A proline at the start of a glutamate-rich helix marks this site on a type II toxin-antitoxin system RelE/ParE family toxin from Enterobacterales. The binder is a 118-residue nanobody. All structures and binding outcomes here are computed predictions, not measurements.

Target sequence: MFELLYHPEAAEEVEDLPGALRGKMARLLDQLEQRGNGLRYPLTRPVRDSLFELRASGSDIARTLFVFQKGKRIYILRCFVKKGDKTPPPEIELALKRLEDMTHG

Starting nanobody: EVQLVESGGGLVQPGRSLTLSCAASGFTVSFFVMGWYRQAPGKQRELVAAIQSRTTYYADSVKGRFTISRDNAKNSIYLQMNSLRPEDTALYYCARLRRPYDTEGAVWGQGTQVTVSS

A model of the two together, with the target as the first chain:
């Protein structure tokens, strides 16, 4: 099993998802905790550098940006809803800033 | 509305045990750092225990006697308190924390009183 560590802002963003998307994302986060890098495309995909994206689909797509860390740890960095397939660069930049917050204190 | 409701406090004799419960609503406990703090009269509120994912943190004064746990299905956290001492007498608070050891931005319950005396 892996260990999920939420950036505090990301935890609130998951809670703020619309009900059906929140339920789907929570189930995917549980699967990510259980399987880690064994959870594969299309549920996870690489985005840029070390970032990966967890996708929950419905009428919109909820996305959670995360990274794998040492010791079977996974940092949950950003959750948002966006139509379309590509992750917007500002979301990537925010997630990377939050990763710095979590690794440098 | 985010709420934390503590229960399980009471009057017990030294050396006995109590289990405190904290039921959370309006958020999912497993997404956050959760903890127990306590405050005795005339003292500052101090950390007792915290849990983040599978990692637990304890004040030195309670290590080996107290155990924090989380039940995700019940959206609750617990504090098992064994070998209670008079010094453990305090108002015990459940907290949602941003970080272990840090109360900034914390959400607090109303507290449950634990009194340890003969």
């Amino acid at each position: 099993m892996f260990e999920l560590l939420y950036h505090p802002e990301a935890a609130e963003e998951v809670e703020d998802l619309p009900g059906a998307l929140r339920g789907k994302m929570a189930r995917l986060l549980d699967q990510l905790e259980q399987r880690g890098n064994g959870l594969r495309y299309p549920l996870t995909r690489p985005v840029r550098d070390s970032l990966f994206e967890l996708r929950a689909s419905g009428s919109d797509i909820a996305r959670t940006l995360f990274v794998f860390q040492k010791g079977k740890r996974i940092y949950i960095l950003r959750c948002f809803v966006k139509k379309g397939d590509k992750t917007p660069p500002p979301e990537i930049e925010l997630a990377l800033k939050r990763l710095e917050d979590m690794t440098h204190g | 509305e985010v709420q934390l409701v503590e229960s399980g406090g009471g009057l017990v004799q030294p050396g006995r045990s109590l289990t405190l419960s904290c039921a959370a609503s309006g958020f999912t406990v497993s997404f956050f750092v959760m903890g127990w703090y306590r405050q005795a009269p005339g003292k500052q509120r101090e950390l007792v225990a915290a849990i983040q994912s599978r990692t637990t943190y304890y004040a030195d004064s309670v290590k080996g006697r107290f155990t924090i746990s989380r039940d995700n299905a019940k959206n609750s956290i617990y504090l098992q308190m064994n070998s209670l001492r008079p010094e453990d007498t305090a108002l015990y608070y459940c907290a949602r924390l941003r970080r272990p050891y840090d109360t900034e931005g914390a959400v607090w319950g109303q507290g449950t009183q634990v009194t340890v005396s003969s």

Numbering runs sequentially along each chain. Residues belong to the binder unless marked as the target's. At the start, the binder's CDR1 and CDR3 loops meet the acidic helix, while CDR2 lies by the target's first strand. Each trial is built on and compared with the current lead, the best design so far.

Would S30D and F32T in CDR1, with R98T in CDR3, disrupt binding to the target?

Prediction: Yes, modelled binding is severely disrupted, and the variant cannot be placed reliably. S30 only grazes target Y6, but F32 rests on target A11, E12 and E15, and R98 lies against target P8 and forms a salt bridge with target E9. No single substitution can be blamed.

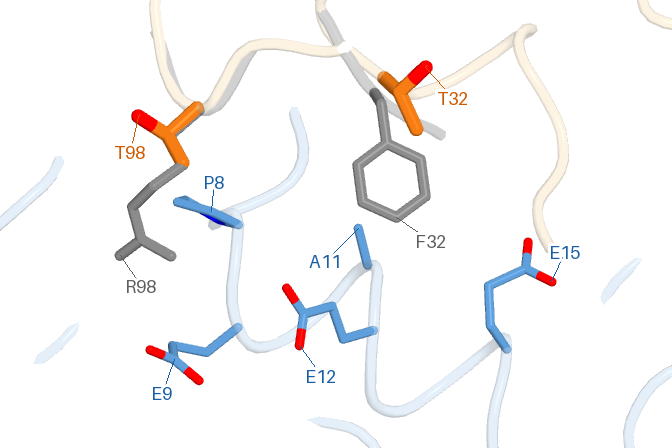
R98T and F32T, laid onto the earlier design's pose near target P8, E9, E12 and E15, with old side chains gray, new ones orange and target residues blue. Throughout, dashed lines are the polar contacts of just the one model drawn; the text follows the consensus of the predictions, so the two can differ.

Could you tell me whether T28G in CDR1 improves affinity?

Prediction: No, computed affinity drops. T28 hydrogen-bonds to target E15 through both backbone and side chain, while the variant has no dependable pose. Glycine removes the hydroxyl and may also loosen the loop.

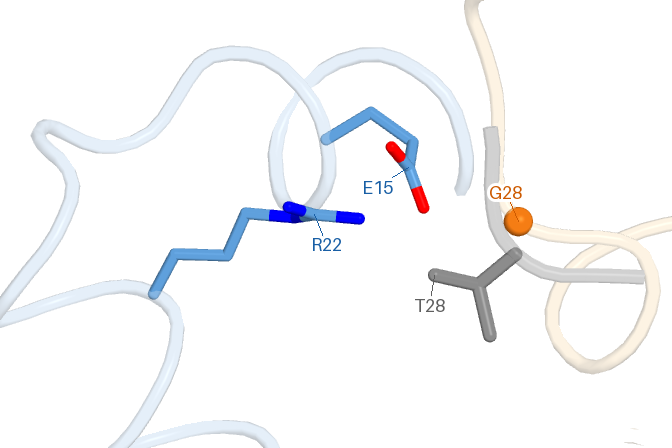
T28G beside target E15 and R22.

Is R99W in CDR3 affinity-enhancing, affinity-reducing or affinity-neutral?

Prediction: Strongly affinity-enhancing as modelled, so this becomes the current lead. Arginine only brushes target G105, whereas tryptophan settles against target H7, P8, D101 and M102. Its broad ring probably buries surface across two parts of the target that lie far apart in sequence.

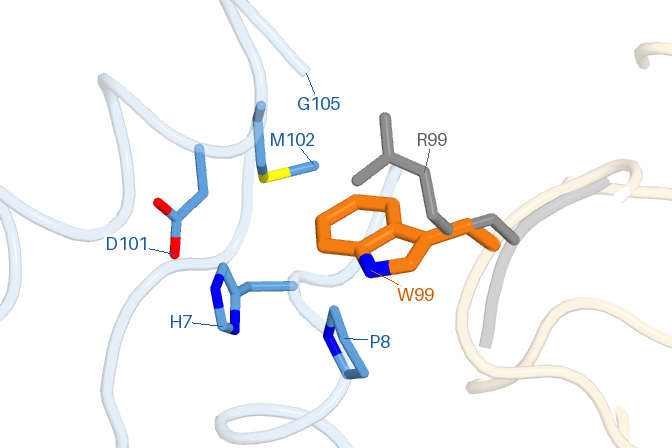
R99W with target H7, P8, D101, M102 and G105.

Is S53Y in CDR2 tolerated without loss of affinity?

Prediction: No, much of the predicted affinity is lost. Serine hydrogen-bonds to target E3 and the backbone of target L4. Tyrosine still touches target E3 but trades those bonds for one to target E33, and R54 stops packing against target E3. The ring may be too bulky so near the strand.

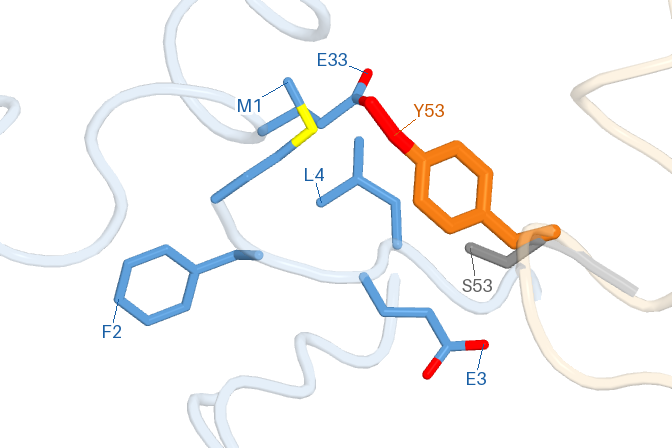
S53Y near target E3, L4 and E33.

In your view, does F32Q in CDR1 make the binder stick better?

Prediction: No, expected binding is far worse. Phenylalanine covers target A11, E12 and E15, and with glutamine no convincing pose emerges. A flexible polar amide probably fits the alanine and the glutamates' carbon stems less well than a flat ring.

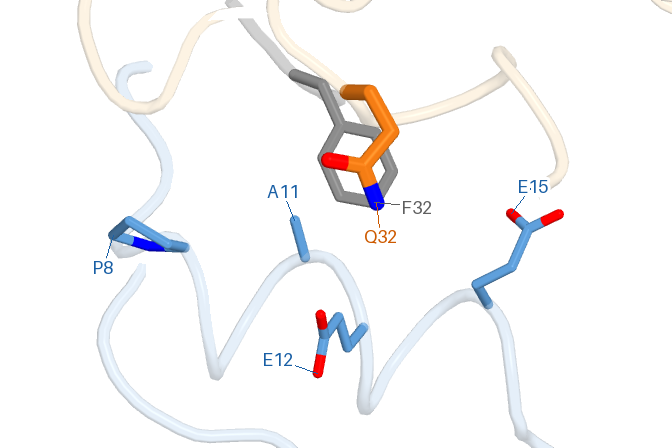
F32Q beside target A11, E12 and E15.

Do F31L, R54Y and W99L, one in each CDR, strengthen binding?

Prediction: No, modelled binding gets much weaker. L31 keeps the contacts with target Y6, V14 and E15, and Y54 exchanges a hydrogen bond to target F2 for one to target E33. L99 holds none of tryptophan's contacts, a plausible cause that this trial does not isolate.

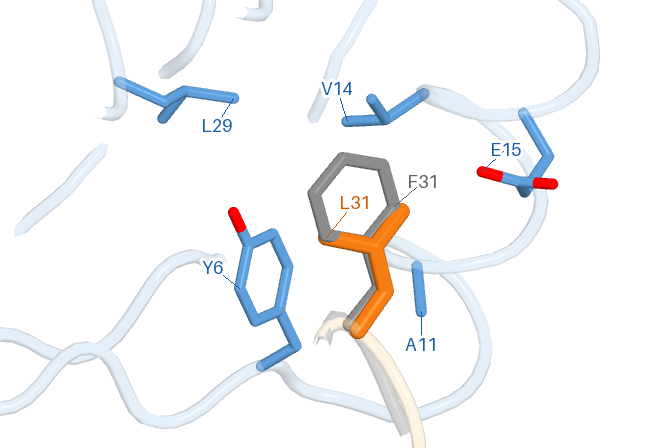
F31L among target Y6, V14 and E15.

Would R96V in CDR3 disrupt binding?

Prediction: Yes, computed binding suffers. Valine cannot replace arginine's salt bridge to target E12 and finds no lasting contact. R98 picks up that glutamate, apparently without making up the difference, and R54 loses its packing against target E3.

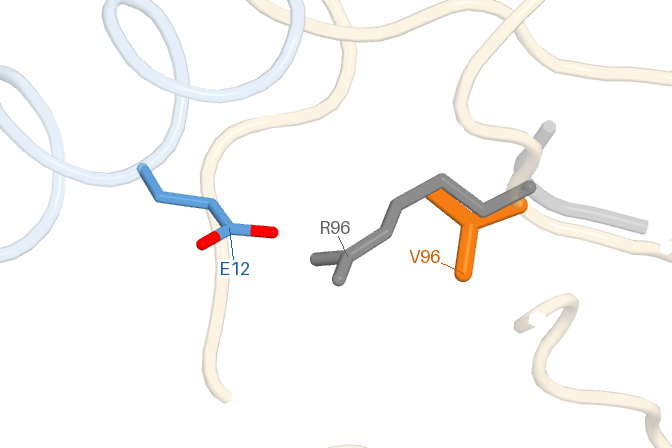
R96V beside target E12.

Could you tell me whether W99Y in CDR3 improves affinity?

Prediction: No, predicted affinity drops. Tyrosine keeps target P8 but lets go of target H7, D101 and M102, suggesting that the smaller ring cannot span the patch. The hydrogen bond from S53 to target L4 also disappears.

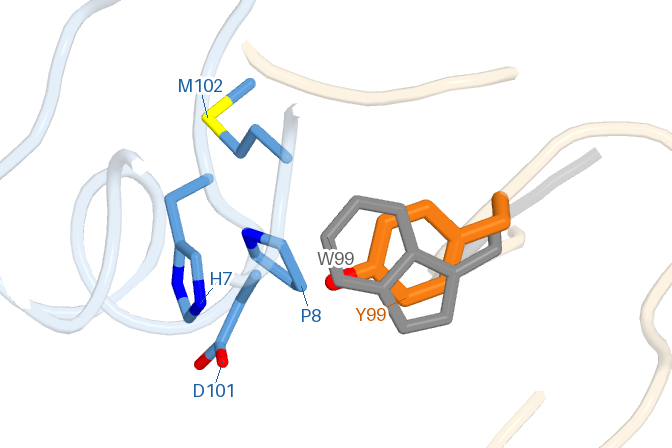
W99Y with target H7, P8, D101 and M102.

How would you categorise R98Y in CDR3: affinity-enhancing, affinity-reducing or affinity-neutral?

Prediction: Sharply affinity-reducing as modelled, with no trustworthy pose. Arginine both leans on target P8 and pairs with target E9. Tyrosine could in principle cover a proline, but it offers the glutamate no positive charge.

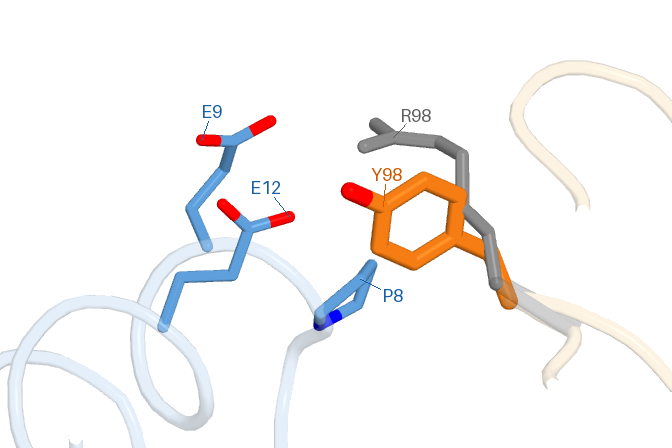
R98Y, laid onto the earlier design's pose near target P8, E9 and E12.

Is W99V in CDR3 tolerated without loss of affinity?

Prediction: No, expected affinity falls steeply. Valine makes no stable contact, probably being too short to reach the surface that tryptophan covers. F32 also loses touch with target E15.

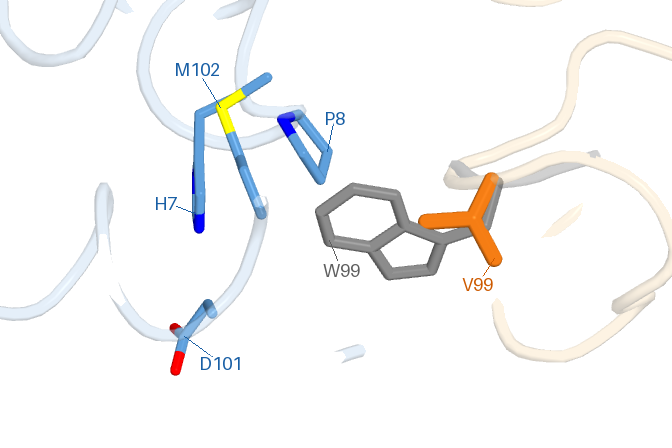
W99V with target H7, P8, D101 and M102.

Would you say R98I in CDR3 makes the binder stick better?

Prediction: No, modelled binding is much worse, and the binder's placement becomes uncertain. Isoleucine cannot form arginine's salt bridge to target E9, and its branch near the backbone may sit awkwardly by target P8.

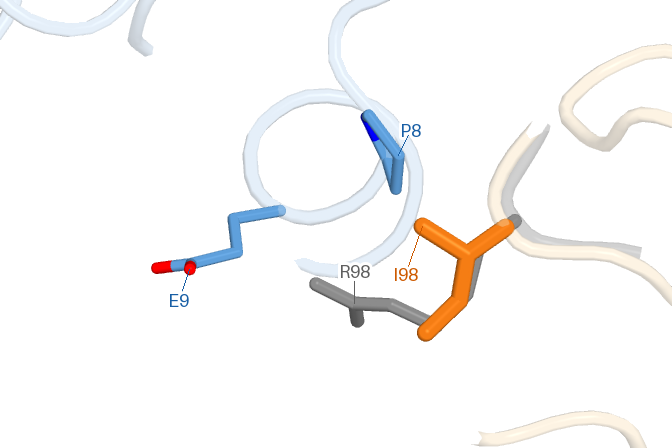
R98I beside target P8 and E9.

Does W99K in CDR3 strengthen binding?

Prediction: No, computed binding gets weaker. Tryptophan's broad packing shrinks to a glancing contact with target D101, and S53 loses its bond to target L4. Charge seems a poor replacement for ring surface, though the contacts do not explain why lysine costs less than the original arginine.

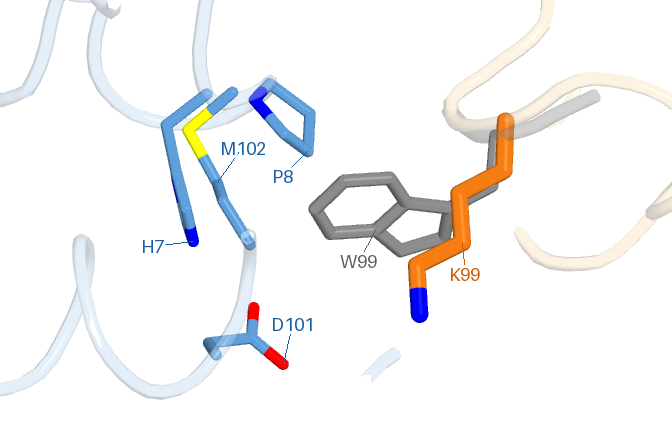
W99K with target H7, P8, D101 and M102.

Would R98W in CDR3 disrupt binding?

Prediction: Yes, predicted binding is badly disrupted, leaving no reliable pose. The ring that suits position 99 apparently cannot stand in for a slender, charged arginine at target P8 and E9.

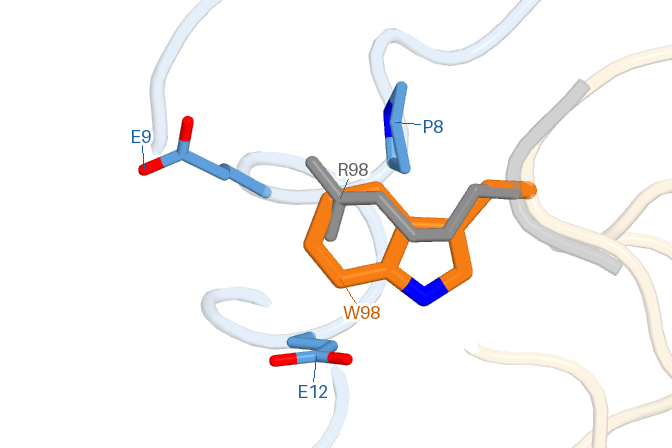
R98W near target P8, E9 and E12.

Can you tell me whether F31Y in CDR1 improves affinity?

Prediction: Yes, modelled affinity improves, and F31Y joins R99W in the current lead. Both rings rest against target Y6, V14 and E15, so the contacts do not explain the gain. The added hydroxyl may suit a partly polar setting.

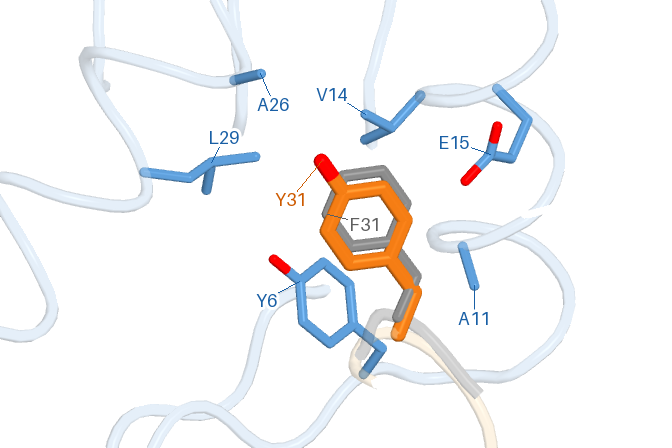
F31Y among target Y6, V14, E15, A26 and L29.

Taken together, are F27L and S30K in CDR1 and R54N in CDR2 affinity-enhancing, affinity-reducing or affinity-neutral?

Prediction: Affinity-enhancing as computed, and all three enter the current lead. Where serine skims target Y6, K30 forms a salt bridge with target D30. L27, like phenylalanine, hardly reaches target E15. N54 keeps the backbone hydrogen bond and packing with target E3 but drops the bond to target F2, while Y31 loses contact with target E15. The new charge pair is a plausible contributor, but it is not tested alone.

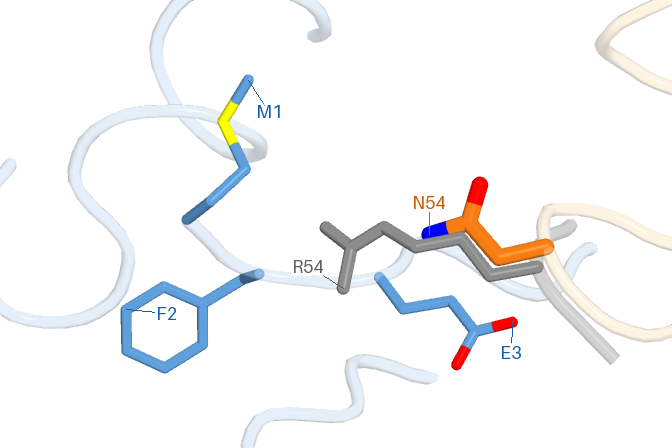
R54N beside target M1, F2 and E3.

Is S53G in CDR2 tolerated without loss of affinity?

Prediction: Yes, expected affinity is about unchanged, and the current lead keeps serine. Glycine gives up the hydrogen bonds to target E3 and L4 and only skims the strand. Meanwhile K30 gains a salt bridge to target E33 and Y31 regains target E15, which may compensate. Set beside S53Y, this suggests that small size matters more here than the hydroxyl.

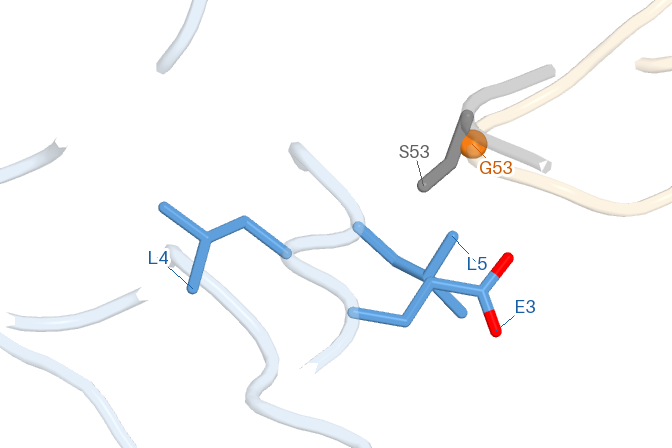
S53G alongside target E3, L4 and L5.

In your view, does N54H in CDR2 make the binder stick better?

Prediction: No, modelled binding stays roughly where it is, and asparagine remains. Both residues lie against target E3 and hydrogen-bond to it through their backbone, which probably makes side-chain identity less important.

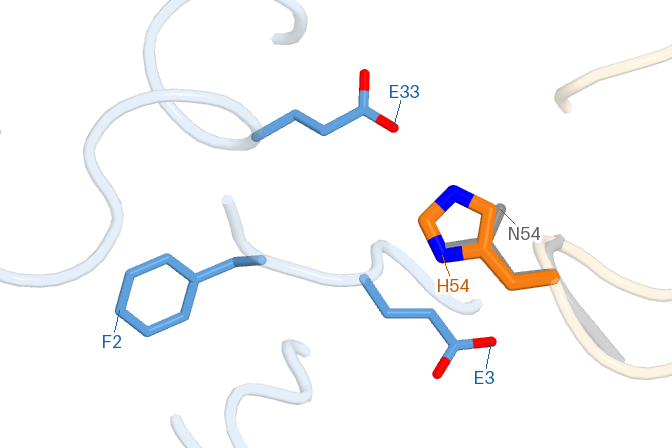
N54H near target F2, E3 and E33.

Does R98L in CDR3 strengthen binding?

Prediction: No, predicted binding gets weaker. Leucine preserves the packing against target P8 but loses the salt bridge to target E9, and a new bridge from K30 to target E33 does not make up for it. Nonpolar contact alone appears insufficient here.

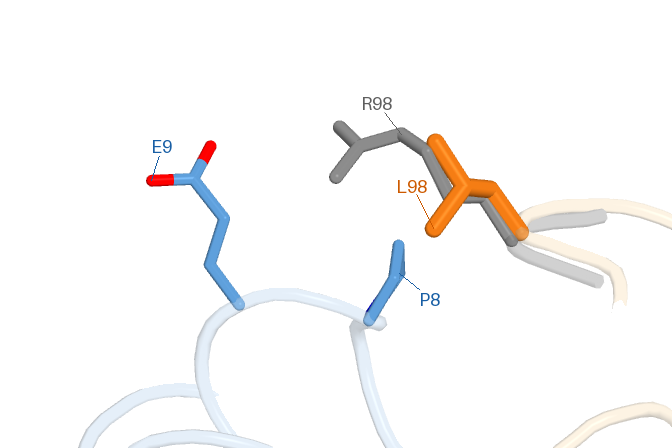
R98L beside target P8 and E9.

The best design overall carries F27L, S30K, F31Y, R54N and R99W. It is predicted to bind far better than the start, with a confidently modelled interface.

Final nanobody: EVQLVESGGGLVQPGRSLTLSCAASGLTVKYFVMGWYRQAPGKQRELVAAIQSNTTYYADSVKGRFTISRDNAKNSIYLQMNSLRPEDTALYYCARLRWPYDTEGAVWGQGTQVTVSS

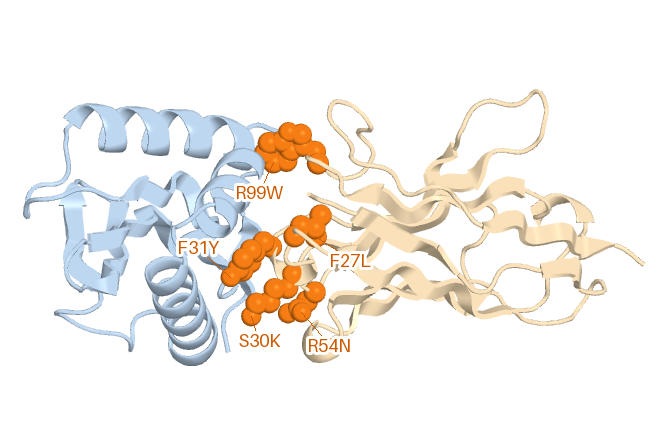
The whole final complex, with the target pale blue, the binder pale orange and side chains that differ from the start as orange spheres.

What does this target want from a binder?

The predictions favor aromatic packing flanked by positive charges. Tryptophan at 99 spans target H7, P8, D101 and M102, phenylalanine at 32 covers target A11 and E12, and tyrosine at 31 rests on target Y6 and V14. Arginines at 96 and 98 pair with target E12 and E9 respectively, and threonine at 28 hydrogen-bonds to target E15. Lysine at 30 meets target D30, though its own contribution is uncertain. Along the target's strand, position 53 does best with a small residue, while 54 accepts asparagine or histidine alike.

The predictions argue against a smaller side chain at 99, an uncharged one at 96 or 98, a bulky ring at 53, glutamine in place of the ring at 32, and glycine at 28.